# Redesigning a minibinder against MsrA

The target is peptide methionine sulfoxide reductase MsrA.

Target sequence: MKKIIPLILAALMLPSALYAKEKKAVFAAGCFWCMEEIYEKLPGVSNVVSGYTGGDEKNPTYEQVSAGQTGHAEAVEITYDDEKIDLKTLLKYFWDSHDATNARGVAPDFGRHYRSELYYANAADQWTMEQSKIAHAKELGKKVATQIVPLKKFWKAEEYHQDYAKKNPNDPYIRNVSVPRANKALGK

Starting binder sequence: EDEKVVVEVDGRTFLLVGSEDGDLRVFEIDPEVPELLLEIEDDDEIRRLVSIVFKLYEEAEAEQ

Predicted structure:
């Protein structure tokens, strides 16, 4: 019996996998442990990295950022498949994750490094973010403090911070702040 | 549905069209030949126009 495995079939399977439409979005809304927990649970999100952005300082550390010594915010970098979930949906969860009317941070965490901020890498994302902010302000009937700025460089936070909520379910901050905040954003 | 905004910047007129799919297209309109739409494809230029549009929106809201 001749083995008929057409080369065409194998080629069709490989290009589709390599053609994955992975996109990245960078959001700041207070503690990045909280934000990571929200986004890592969304279907269509393949990776979430906790880090720092929005300042000009190079190689920031958690100590420097958390002490307010830099212009950086705590942020997450979200890798997503735009055929499964789009930026508008990611922004819905962003708005549901915090009180965006507070310019001083996201309760219970206050300081410029806990600010609400969106970072765009292209004009289409910028447009979508701006429209989303307008829509959210209209829904609230209040001014939204979130700033929408160009993404410069995203600095991955120390490995200790990655998957922190998952690794530390009994941590009092995780139980009393992160989990309730994530549940509210996810509609649980 | 699509979001559309017309803006005038330094005597030039632009149409910005945001699709439901998250795409953004920007055209320059000659007011003397308005049926001619010249697409702007430079992302840096488009980002600048988007920033101007929403800064004007914020200023108009603040005056109310």
């Amino acid at each position: 019996m001749k083995k008929i495995i057409p080369l065409i079939l194998a080629a069709l399977m490989l290009p589709s996998a390599l053609y994955a439409k992975e996109k990245k979005a960078v959001f700041a809304a207070g503690c990045f442990w909280c934000m990571e927990e929200i986004y890592e649970k969304l279907p269509g999100v393949s990776n979430v990295v906790s880090g720092y952005t929005g300042g000009d300082e190079k190689n920031p550390t958690y100590e420097q950022v958390s002490a307010g010594q830099t212009g950086h915010a705590e942020a997450v970098e979200i890798t997503y498949d735009d055929e499964k979930i789009d930026l508008k949906t990611l922004l819905k969860y962003f708005w549901d994750s915090h009180d965006a009317t507070n310019a001083r941070g996201v309760a219970p965490d206050f300081g410029r490094h806990y600010r609400s901020e969106l970072y765009y890498a292209n004009a289409a994302d910028q447009w979508t973010m701006e429209q989303s902010k307008i829509a959210h302000a209209k829904e609230l009937g209040k001014k939204v403090a979130t700033q929408i700025v160009p993404l410069k460089k995203f600095w991955k936070a120390e490995e200790y911070h990655q998957d922190y909520a998952k690794k530390n379910p009994n941590d009092p901050y995780i139980r009393n702040v992160s989990v309730p905040r994530a549940n509210k954003a996810l509609g649980k | 549905e699509d979001e559309k905004v017309v803006v005038e910047v330094d005597g030039r007129t632009f149409l910005l069209v945001g699709s439901e799919d998250g795409d953004l297209r920007v055209f320059e309109i000659d007011p003397e030949v308005p049926e001619l739409l010249l697409e702007i494809e430079d992302d840096d230029e488009i980002r600048r126009l988007v920033s101007i549009v929403f800064k004007l929106y914020e200023e108009a809201e603040a005056e109310q």

All structures and binding effects described here are computed predictions, not measurements.

## 1. Glu3Asp/Ser51Gly

Binder Glu3, on the first strand, rests against target Trp127, while Ser51, on the binder's helix, hydrogen-bonds to target Gln126. The variant is predicted to destabilize the complex, so the starting design remains the current lead. Both new residues only graze the target. Glycine cannot supply the side-chain hydrogen bond and may also weaken the helix.

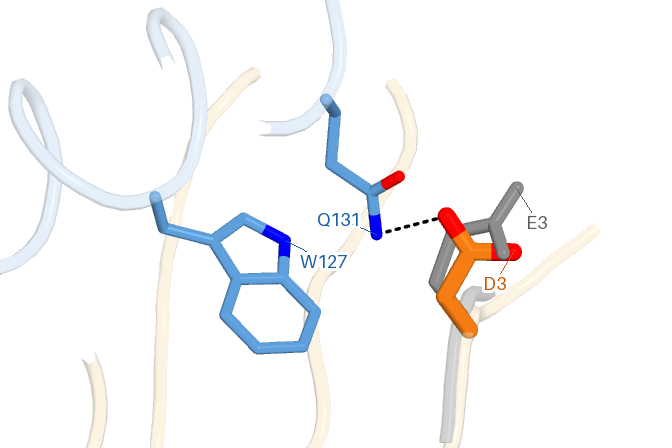
Glu3Asp beside target Trp127 and Gln131, with the old side chain gray, the new one orange and target residues blue. Here and below, any dashes link polar atoms that lie close in one sampled model; the text goes by what most predictions agree on, which may be fewer bonds.

## 2. Leu24Glu/Phe54Trp

Leu24, on the binder's third strand, contacts target Ala123, Ala124 and Trp127; helical Phe54 contacts target Trp127, Glu130, Gln131 and Ile134. Computed binding goes down sharply, and no reliable bound arrangement emerges. A carboxylate probably suits this nonpolar patch poorly, and the larger ring may add crowding.

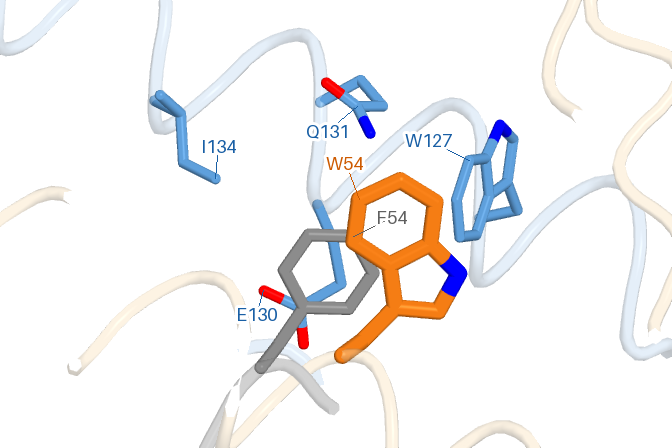
Phe54Trp, overlaid on the earlier pose, with target Trp127, Glu130, Gln131 and Ile134.

## 3. Glu20Ile/Arg47Trp

Binder loop residue Glu20 brushes target Lys88. Arg47, on the binder's helix, lies against target Tyr120, Asn122, Ala123 and Gln126. The pair is predicted to be severely damaging. The binder cannot be placed with confidence, leaving the cause open: the rigid indole may fit badly, or the loop may need a polar residue.

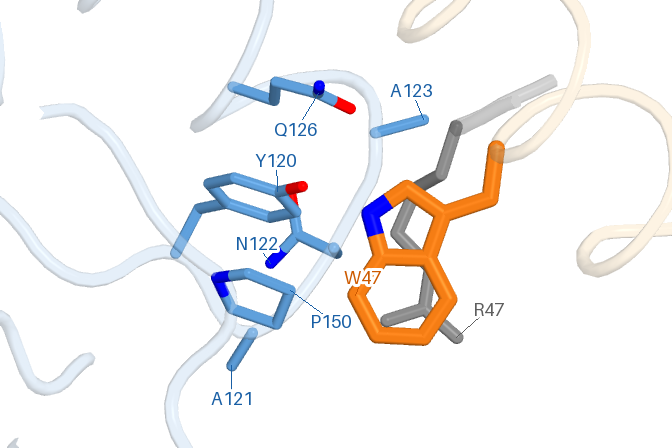
Arg47Trp among target Tyr120, Asn122, Ala123 and Gln126.

## 4. Glu3Ser/Gly22Leu

Binder Glu3 contacts target Trp127, and third-strand Gly22 lightly touches target Ala124 and Thr128. Computed binding goes down. Ser3 keeps the tryptophan contact, but Leu22 finds no lasting partner. Binder Val5 also loses target Trp127, and Leu24 loses both target alanines, suggesting that bulk at position 22 unseats the sheet.

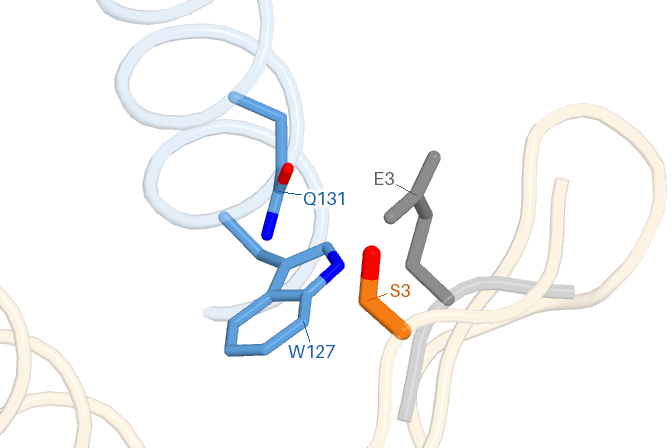
Glu3Ser next to target Trp127 and Gln131.

## 5. Gly18Tyr/Glu20Asp

Gly18, on the binder's second strand, scarcely reaches target Trp127, and Glu20 only skims target Lys88. These changes are predicted to be advantageous, and the variant becomes the current lead.

Tyr18 lies against target Trp127, Thr128 and Gln131 and hydrogen-bonds to Thr128, while Asp20 forms a backbone hydrogen bond with target Lys88. Binder Glu3 gains a hydrogen bond to target Gln131, and binder Val53 meets Trp127. Binder Glu58 loses its salt bridge to target Lys133 but also escapes the like charge of target Glu130. The new ring plausibly fills empty space, although either change could contribute.

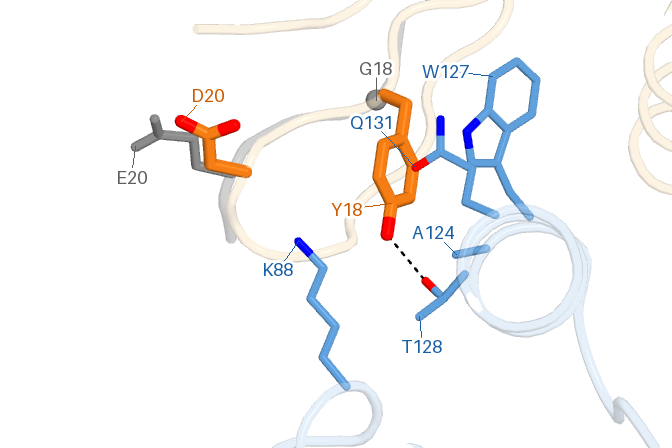
Gly18Tyr/Glu20Asp with target Lys88, Trp127, Thr128 and Gln131.

## 6. Leu37Asn/Val53Ala

Binder Leu37 occupies a loop without persistent target contact, whereas helical Val53 touches target Trp127. The variant is predicted to destabilize the complex greatly. Neither new residue holds onto the target, binder Tyr18 loses target Gln131, and binder Glu58 again approaches target Glu130. Alanine seems too short to cover the tryptophan, and Asn37 might disturb the binder's own fold.

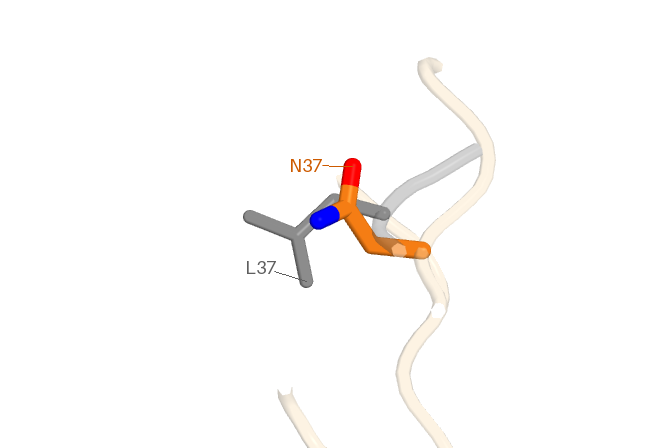
Leu37Asn, with no target residue near enough to draw.

## 7. Leu24Met/Asp43Tyr

Binder Leu24 covers target Ala123, Ala124 and Trp127. Asp43, on the binder's helix, touches target Asn122 and hydrogen-bonds to the backbone of Ala123. Computed binding drops steeply, with no dependable model of the complex. Tyrosine probably cannot reproduce the short carboxylate's hydrogen bond, and flexible methionine may fit less snugly than leucine.

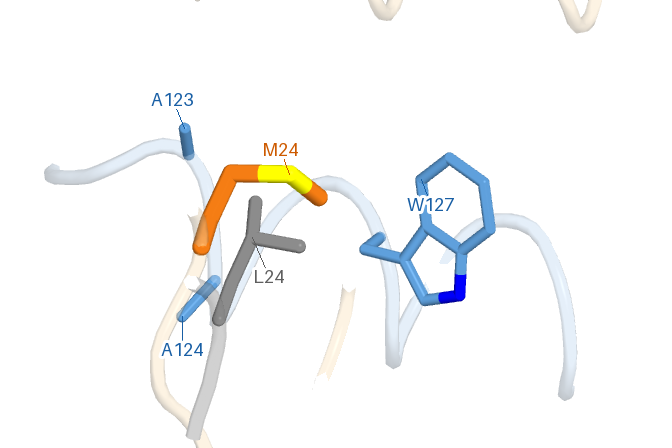
Leu24Met beside target Ala123, Ala124 and Trp127.

## 8. Tyr18Leu/Arg47Tyr

Binder Tyr18 engages target Trp127, Thr128 and Gln131, while Arg47 contacts target Tyr120, Asn122 and Ala123. The pair is predicted to be tolerated, with no clear gain, and is not carried forward.

The binder shifts. Tyr47 keeps arginine's partners, adds packing and a backbone hydrogen bond with target Gln126, and bonds to the backbone of target Ala121. Leu18 retains only Trp127, however, and binder Asp20 and Asp43 lose their hydrogen bonds to the target. Gains and losses may roughly cancel.

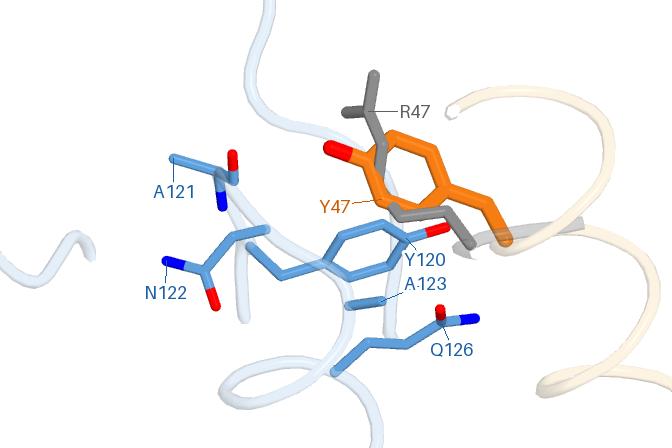
Arg47Tyr with target Tyr120, Ala121, Asn122, Ala123 and Gln126.

## 9. Val6Ile/Asp43Met

Val6, on the binder's first strand, has no regular target partner; Asp43 holds target Asn122 and the Ala123 backbone. The changes are predicted to be highly damaging. Neither Ile6 nor Met43 makes a steady target contact. Losing aspartate's hydrogen bond is the likelier cause, though an effect of Ile6 cannot be excluded.

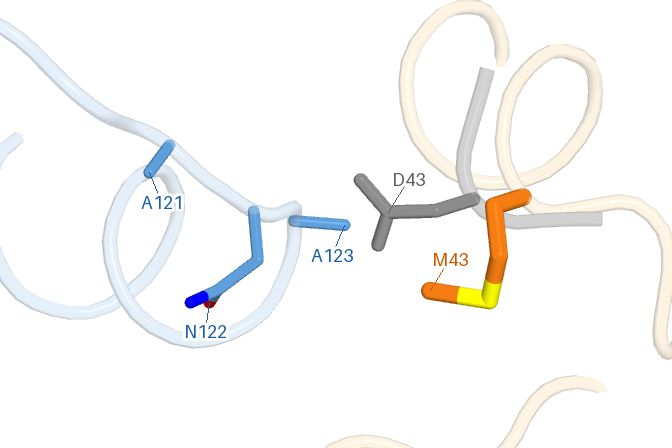
Asp43Met near target Ala121, Asn122 and Ala123.

## 10. Glu3Gly/Tyr18Asn

Binder Glu3 hydrogen-bonds to target Gln131, and Tyr18 spans target Trp127, Thr128 and Gln131. Computed binding falls far below that of the current lead, and the binder's placement is uncertain. Asparagine presumably offers the tryptophan too little nonpolar surface, while glycine may loosen the first strand.

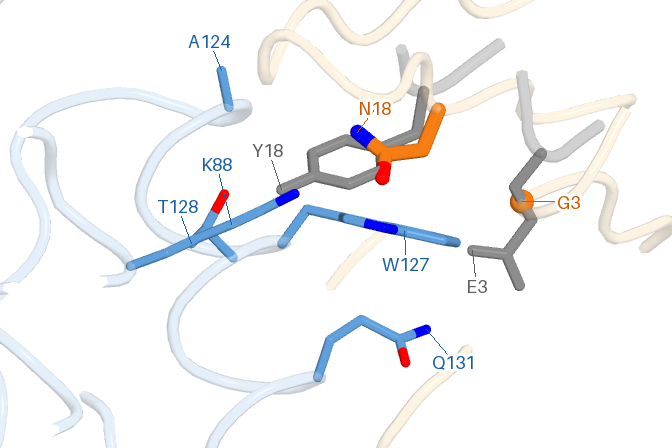
Glu3Gly/Tyr18Asn with target Lys88, Trp127, Thr128 and Gln131.

## 11. Glu3Leu/Phe54Leu

This variant replaces binder Glu3, bonded to target Gln131, and Phe54, which lies along the target helix from Trp127 to Ile134. Strong destabilization is predicted. No trustworthy pose is available to explain it, but leucine may be unable to match the reach of the flat phenyl ring.

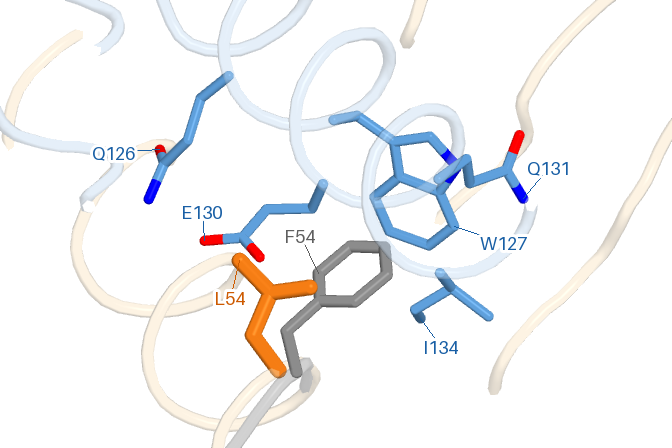
Phe54Leu, overlaid on the earlier pose, with target Trp127, Glu130, Gln131 and Ile134.

## 12. Glu3Ala/Leu24Arg

Binder Glu3, the partner of target Gln131, now changes alongside Leu24, which sits on target Ala123, Ala124 and Trp127. The combination is predicted to be very damaging and yields no convincing bound structure. As with glutamate at position 24, burying a charge against nonpolar side chains is a likely cost.

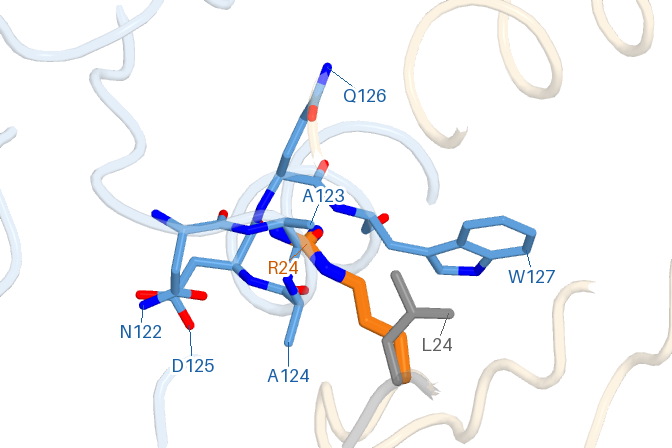
Leu24Arg, overlaid on the earlier pose, with target residues Asn122 through Trp127.

## 13. Glu3Thr/Val7Ile

Both changes lie on the binder's first strand, where Glu3 bonds to target Gln131 and Val7 makes no sustained target contact. Computed binding goes up, making this the current lead. The binder repositions, with Thr3 only brushing target Trp127 and Gln131 and Ile7 gaining no partner. These contacts do not explain the improvement; threonine's preference for strands or better internal packing by isoleucine might.

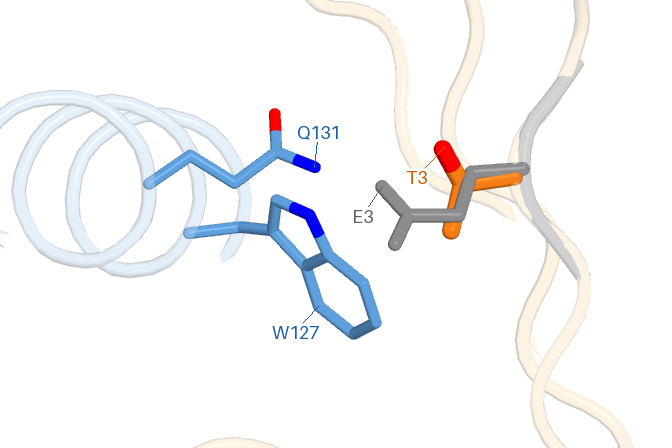
Glu3Thr beside target Trp127 and Gln131.

## 14. Ile46Lys/Arg47Val

On the binder's helix, Ile46 contacts target Ala123, and Arg47 contacts target Tyr120, Asn122 and Ala123. The pair is predicted to stabilize the complex, and both changes join the current lead. Lys46 hardly touches Ala123, Val47 keeps Tyr120 and Ala123, and binder Phe54 loses target Gln131. Added contact therefore cannot account for the gain. Compact valine may cost less to immobilize than arginine, but its effect is not isolated.

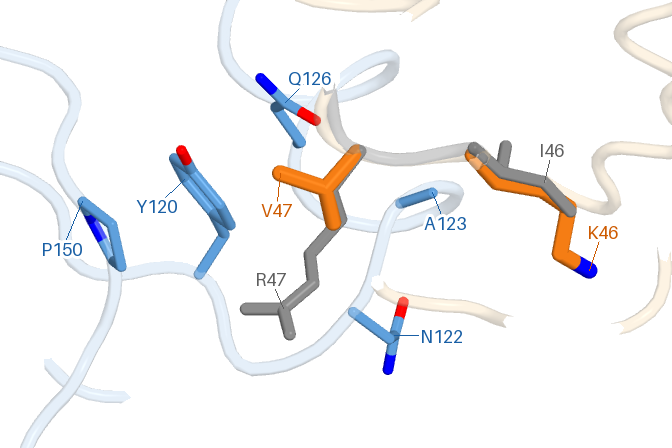
Ile46Lys/Arg47Val with target Tyr120, Asn122, Ala123 and Gln126.

## 15. Tyr18Arg/Leu24Phe

Binder Tyr18 now touches target Lys88, Trp127 and Thr128, while Leu24 still covers target Ala123, Ala124 and Trp127. Computed binding goes down substantially. Phe24 keeps leucine's partners, and Arg18 keeps Trp127 and the Thr128 hydrogen bond. Binder Phe54 regains target Gln131, but positions 18 and 20 both lose target Lys88. Arginine may repel that lysine, and phenylalanine may fit awkwardly.

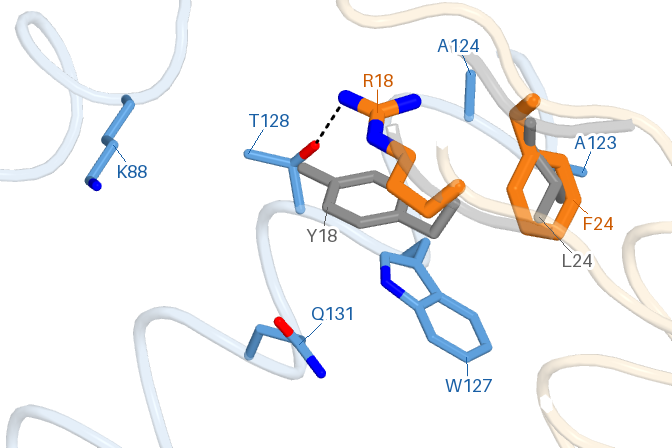
Tyr18Arg/Leu24Phe with target Lys88, Ala123, Ala124, Trp127 and Thr128.

## The final design and what MsrA asks of a binder

The best design is variant 14, carrying Glu3Thr/Val7Ile/Gly18Tyr/Glu20Asp/Ile46Lys/Arg47Val. Its predicted binding is far better than the starting design's, and its interface is modelled with confidence.

Final sequence: EDTKVVIEVDGRTFLLVYSDDGDLRVFEIDPEVPELLLEIEDDDEKVRLVSIVFKLYEEAEAEQ

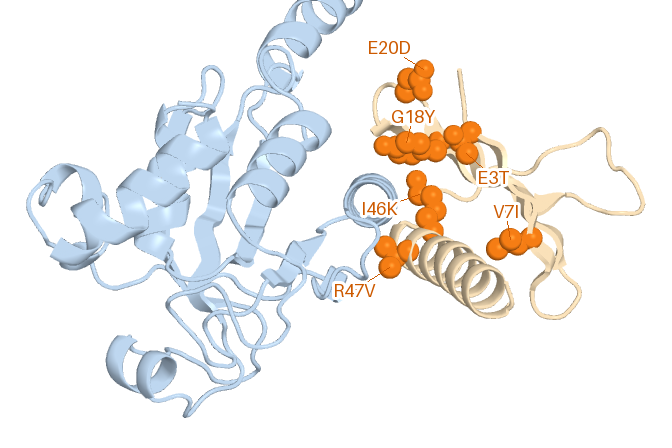
The final complex, with the target pale blue, the binder pale orange and side chains that differ from the start as orange spheres.

The predictions favor a nonpolar cradle around target Trp127, built from binder Val5, Leu16, Tyr18 and Leu24 on the sheet and Val50, Val53 and Phe54 on the helix. Binder Phe54 and Tyr57 extend this surface to target Ile134. Hydrogen bonds surround it, linking binder Tyr18 to target Thr128, Asp20 to target Lys88 through the backbone, Asp43 to the backbone of target Ala123, and Ser51 to target Gln126.

Because every change comes paired, preferences at single binder positions are inferences. The predictions favor tyrosine at 18, leucine at 24, aspartate at 43 and phenylalanine at 54. There is more freedom at 3, whose hydrogen bond appears dispensable, and at 47, which accommodates valine, arginine or tyrosine. They argue against charge or a different shape at 24, bulk at 22, large uncharged residues at 43, a positive charge at 18, and trimming the side chains at 51, 53 and 54.